The starting design is a 78-residue minibinder modelled against an NTF2-related export protein from Chytridiomycetes, or possibly one domain of it.

Target sequence: MGDVAQLIDVTSRAAENFVATYYKMFDRQRHVLPQMYKDTSAIVWNGNALSGVEQYQQFCLKLPVTDHDVQSVDGQPVVPPGTTDPTRSQILVTVTGNVRYGDERDVKPFQQTFVLCPDPDPSRKGTYFVGSDIFRFI

Starting design: MSEAEWRRRRRALVEFLPEFAFERKAREVLADGRYTEGEKQLLISVERSFYEAVKRSIADLDEEYERSKLGLGPRRSR

The binder's third helix makes most of the contacts, stretching from the target's V10 and A14, across F18 and M36, to V32 and Q35. Its first helix lies against the target's K24, M25, R28 and H31, and a binder loop reaches the target's Q6 and R13. Nothing here is measured: all structures and effects on binding are computed predictions.

## Round 1: F20→L and E47→K

Together, F20→L and E47→K are predicted to be beneficial, and both enter the running best. The binder's F20 rests on the target's T21 and M25, whereas the smaller leucine only grazes T21. Binder position 47 goes from brushing the target's N17 and T21 to brushing N17 alone. These thinner contacts do not explain the gain, and neither swap can be credited separately.

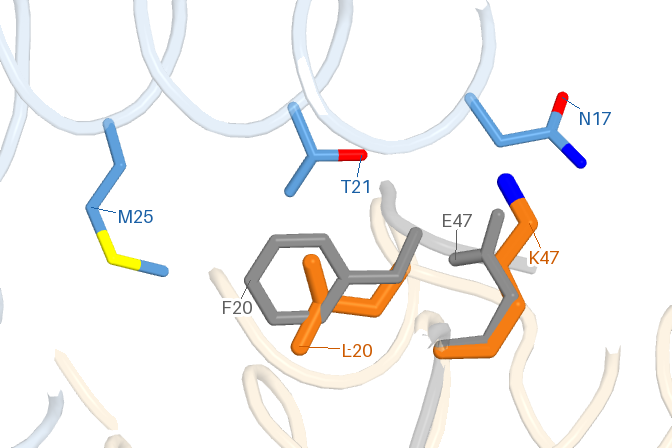
F20→L and E47→K beside the target's N17, T21 and M25, with old side chains gray, new ones orange and target residues blue. The close-ups each come from a single predicted structure, whose polar contacts are dashed; the discussion ignores those that don't recur across predictions.

## Round 2: A53→P and D60→S

The pair A53→P and D60→S is predicted to be deleterious and is dropped. Proline keeps alanine's contact with the target's Q35 and adds a backbone hydrogen bond there, but leaves M36. Serine loses aspartate's hydrogen bond to Q35, and neighbouring contacts reshuffle. Proline may strain the third helix, though its effect is not isolated.

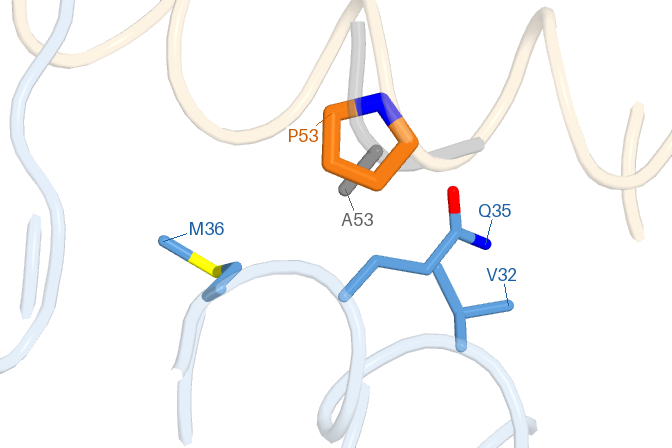
A53→P with the target's V32, Q35 and M36.

## Round 3: L13→A and S45→R

Combining L13→A with S45→R is predicted to be deleterious, so the running best stands. Alanine hardly reaches the target's H31, which leucine covers. Arginine trades serine's hydrogen bond to the target's G126 backbone for one to the T87 backbone, and touches more of the surface. Either the shortened side chain or the crowding of a small site could be responsible.

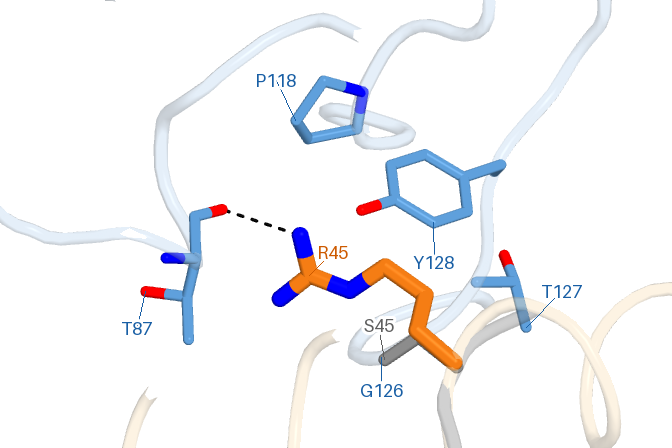
S45→R among the target's T87, P118, G126, T127 and Y128.

## Round 4: P18→K

P18→K is predicted to be beneficial and joins the running best. Neither residue makes a lasting contact with the target, although the binder's S57 now settles against the target's V32. Proline lacks the backbone NH that helices use for hydrogen bonding, so replacing it may steady the first helix and help indirectly.

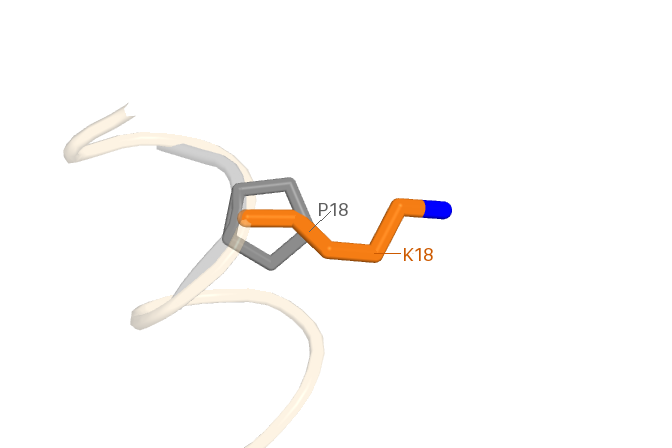
P18→K, with no target residue close enough to be drawn.

## Round 5: L43→Q

The swap L43→Q is predicted to be neutral and is not kept. Leucine lies against the target's V10, R13 and A14, while glutamine retains only V10. The wider hydrophobic contact appears dispensable.

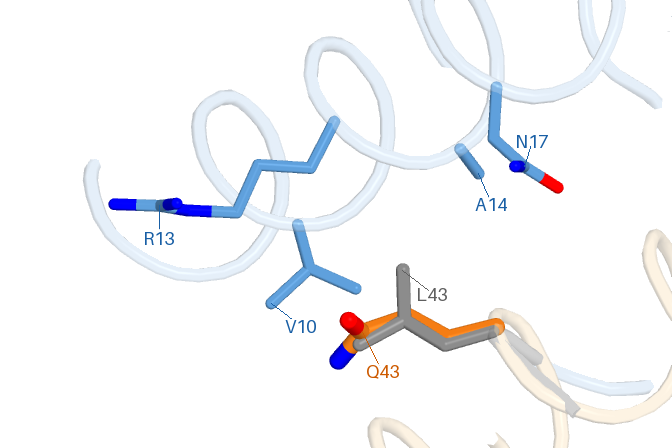
L43→Q near the target's V10, R13, A14 and N17.

## Round 6: L43→K

At the same position, L43→K is also predicted to be neutral, and leucine stays. Lysine likewise keeps only the target's V10, while the binder's R34 no longer sits near the target's like-charged R13. Perhaps any of these side chains offers enough hydrocarbon to cover V10.

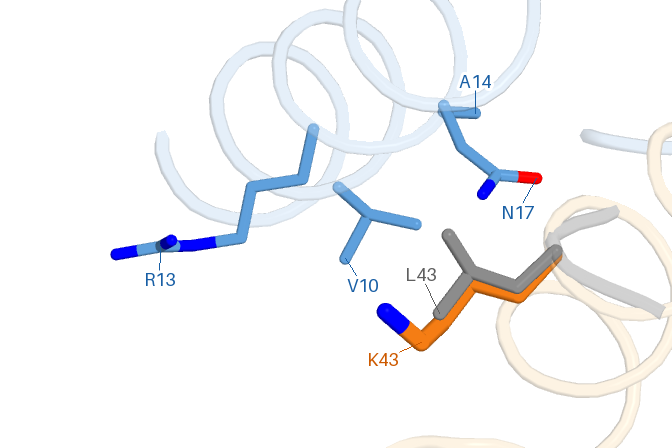
L43→K near the target's V10, R13, A14 and N17.

## Round 7: L13→Q and Y35→I

Made together, L13→Q and Y35→I are predicted to be neutral, and neither is adopted. Glutamine preserves leucine's contact with the target's H31 and adds a hydrogen bond to it. Isoleucine only skims the target's V10 and R13, where tyrosine lies snugly. Both positions may be tolerant, or a gain may offset a loss.

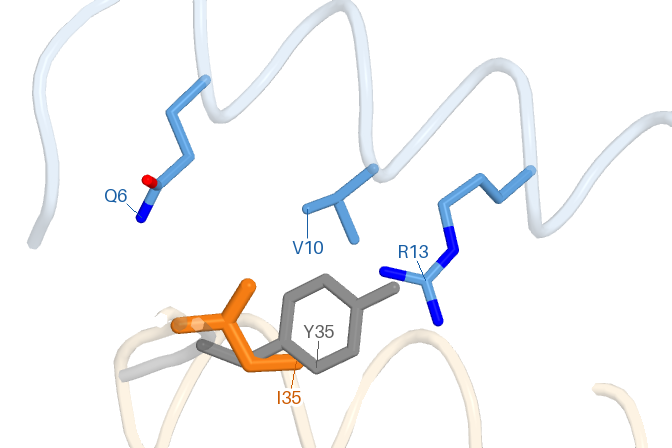
Y35→I beside the target's Q6, V10 and R13.

## Round 8: Y35→R and E39→K

Y35→R with E39→K is predicted to be strongly deleterious, and both are discarded. Arginine abandons tyrosine's contacts with the target's V10 and R13. Lysine still touches the target's Q6, but loses glutamate's hydrogen bond to it and the contact with V10. The binder's R34 also loses its backbone hydrogen bond to Q6. Added positive charge near the target's R13 plausibly unsettles this region, though the blame cannot be divided.

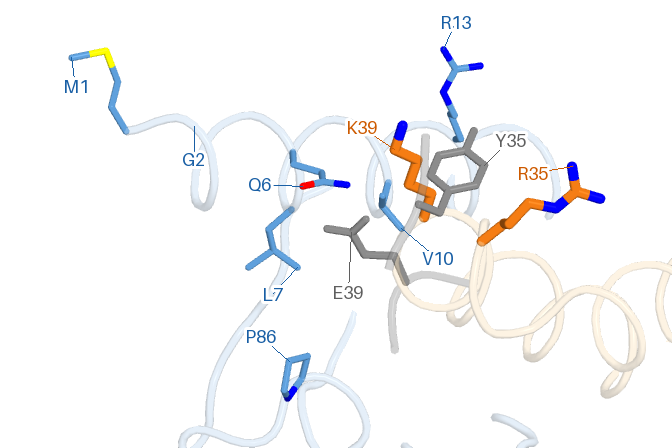
Y35→R and E39→K, with target residues including Q6, L7, V10 and R13.

## Round 9: S49→H

On its own, S49→H is predicted to be strongly deleterious, so serine remains. Histidine keeps serine's contact with the target's M36 and its hydrogen bond to the Y128 backbone, and adds packing against T127, Y128 and F129. Farther along the helix, however, the binder's A53 and S57 lose the target's Q35 and V32, respectively. The ring may be too bulky, propping the helix away from the surface.

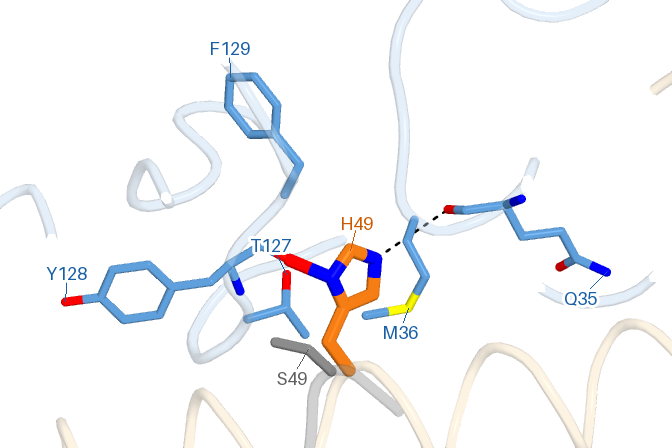
S49→H among the target's Q35, M36, T127, Y128 and F129.

## Round 10: R56→H

For R56→H, the effect is predicted to be neutral, leaving the running best unchanged. Arginine sits near the target's R124, another positive charge, whereas histidine leans on the target's Q35. Removing that like-charge pairing brings no evident gain, perhaps because water screens it.

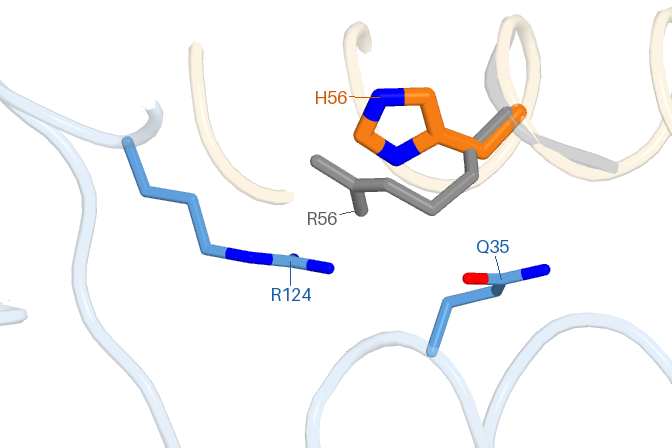
R56→H with the target's Q35 and R124.

## Round 11: R34→Q

R34→Q is predicted to be neutral as well and is set aside. Glutamine removes a positive charge near the target's R13 and keeps the backbone hydrogen bond to Q6. That bond needs no particular binder side chain, which may explain the tolerance.

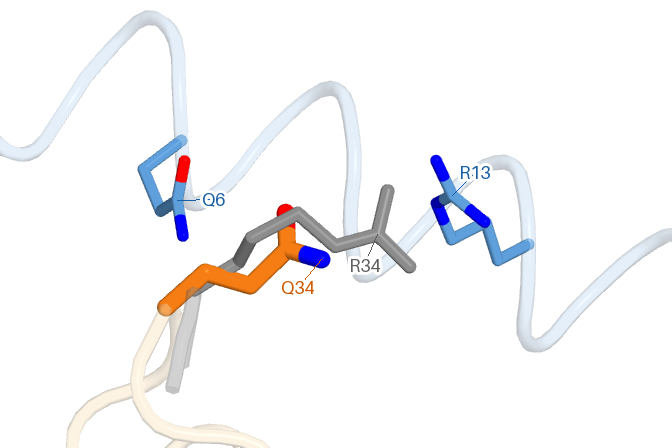
R34→Q beside the target's Q6 and R13.

## Round 12: F16→R and R34→K

Swapping F16→R alongside R34→K is predicted to be deleterious, and neither goes forward. Phenylalanine nestles among the target's K24, M25, R28 and Q29. Arginine gains a hydrogen bond to Q29 but stops packing against R28 and brings positive charge close to both K24 and R28. Since K34 reproduces the contacts of R34, repulsion at binder position 16 is the likelier cause, though it is not tested alone.

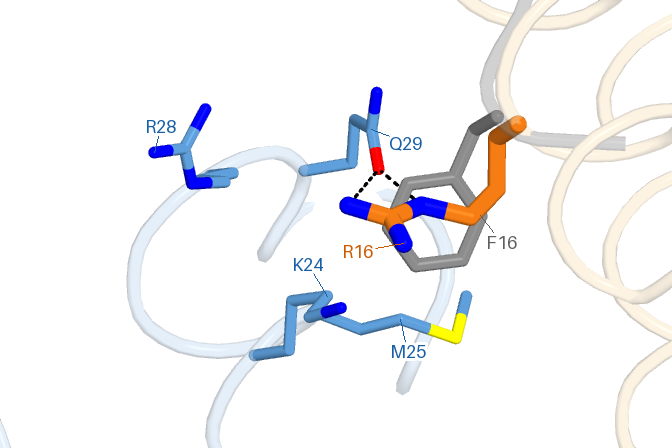
F16→R among the target's K24, M25, R28 and Q29.

## Round 13: Y35→L and E39→D

The combination of Y35→L and E39→D is predicted to be neutral and is not retained. Leucine only lightly touches the target's V10 and R13, while aspartate preserves glutamate's hydrogen bond to Q6 and its contact with V10. Compared with round 8, this suggests that charge and the bond to Q6 matter more than the aromatic ring.

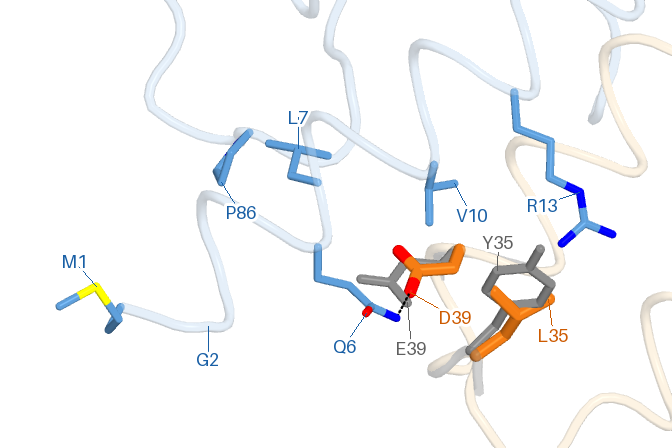
Y35→L and E39→D, with target residues including Q6, L7, V10 and R13.

## Round 14: R56→E and S57→T

Jointly, R56→E and S57→T are predicted to be neutral, so the running best holds. Glutamate turns the like-charge pairing with the target's R124 into a salt bridge, and threonine touches the target's V32 as serine does. The binder's A53 loses the target's Q35. As in round 10, charge at binder position 56 seems to count for little.

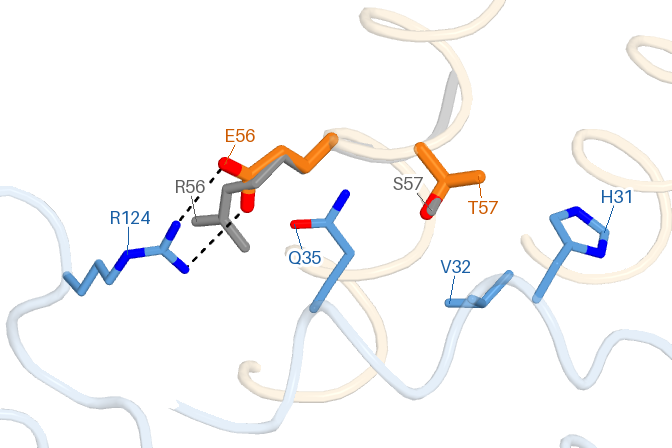
R56→E and S57→T near the target's H31, V32, Q35 and R124.

## Round 15: L42→M and A53→M

Introducing L42→M and A53→M is predicted to be neutral, and both are left out. The binder's M42 adds the target's V10, T11 and A14 to leucine's P86 and I91. Its M53 adds the target's M25, V32 and L33 to alanine's Q35 and M36. Meanwhile the binder's S49, S57 and D60 each lose a contact, which may cancel the extra packing.

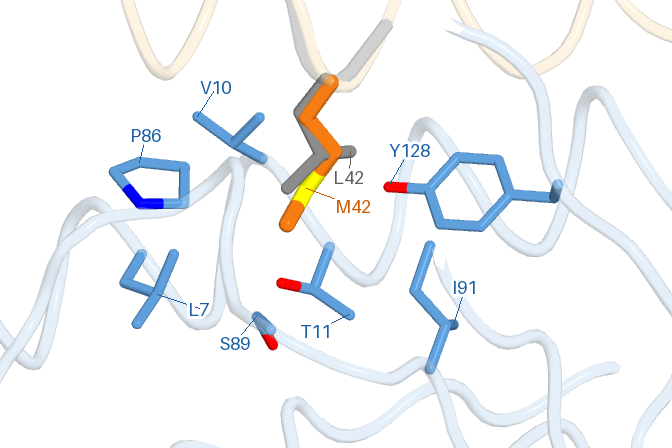
L42→M with target residues including V10, T11, P86 and I91.

## Round 16: E52→L

E52→L is predicted to be neutral and is not carried forward. Both side chains merely brush the target's T127, so leucine probably has little surface to bury.

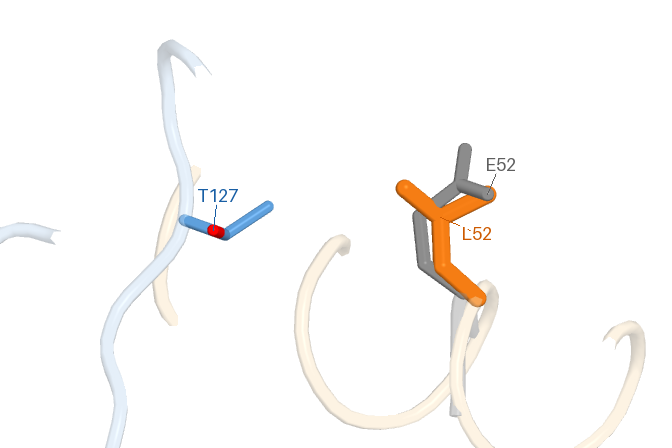
E52→L beside the target's T127.

## The best design

The overall best comes from round 4 and carries P18→K, F20→L and E47→K. Its interface is confidently modelled, and it is predicted to improve on the start.

Final design: MSEAEWRRRRRALVEFLKELAFERKAREVLADGRYTEGEKQLLISVKRSFYEAVKRSIADLDEEYERSKLGLGPRRSR

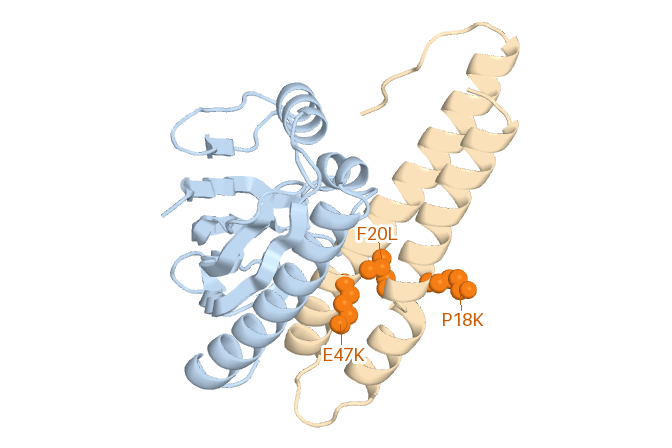
The whole final complex, with the target pale blue, the binder pale orange and side chains that differ from the start as orange spheres.

## What this target wants

The predictions favor a long helix laid across a hydrophobic patch. The binder's V46 and F50 cover the target's F18, with F50 also reaching T21, Y22, M25 and M36. Alongside, the binder's S45 and R48 hydrogen-bond to the target's G126 backbone. V46, R48 and F50 are never varied, so their importance is inferred from contacts alone.

The clearest preference is at binder position 49, where a small serine meets the target's Y128 backbone and histidine is predicted to cost heavily. Paired swaps more tentatively favor phenylalanine at binder position 16, an acidic residue at 39, an uncharged one at 35, serine at 45 and a side chain at 13 long enough to reach the target's H31. Binder positions 34, 43, 52 and 56 tolerate varied chemistry.

The predictions argue against proline at binder positions 18 and, less certainly, 53, against bulk at 49, and against added positive charge at 16 or at 35 and 39 together. Extra contacts alone do not promise better predicted binding.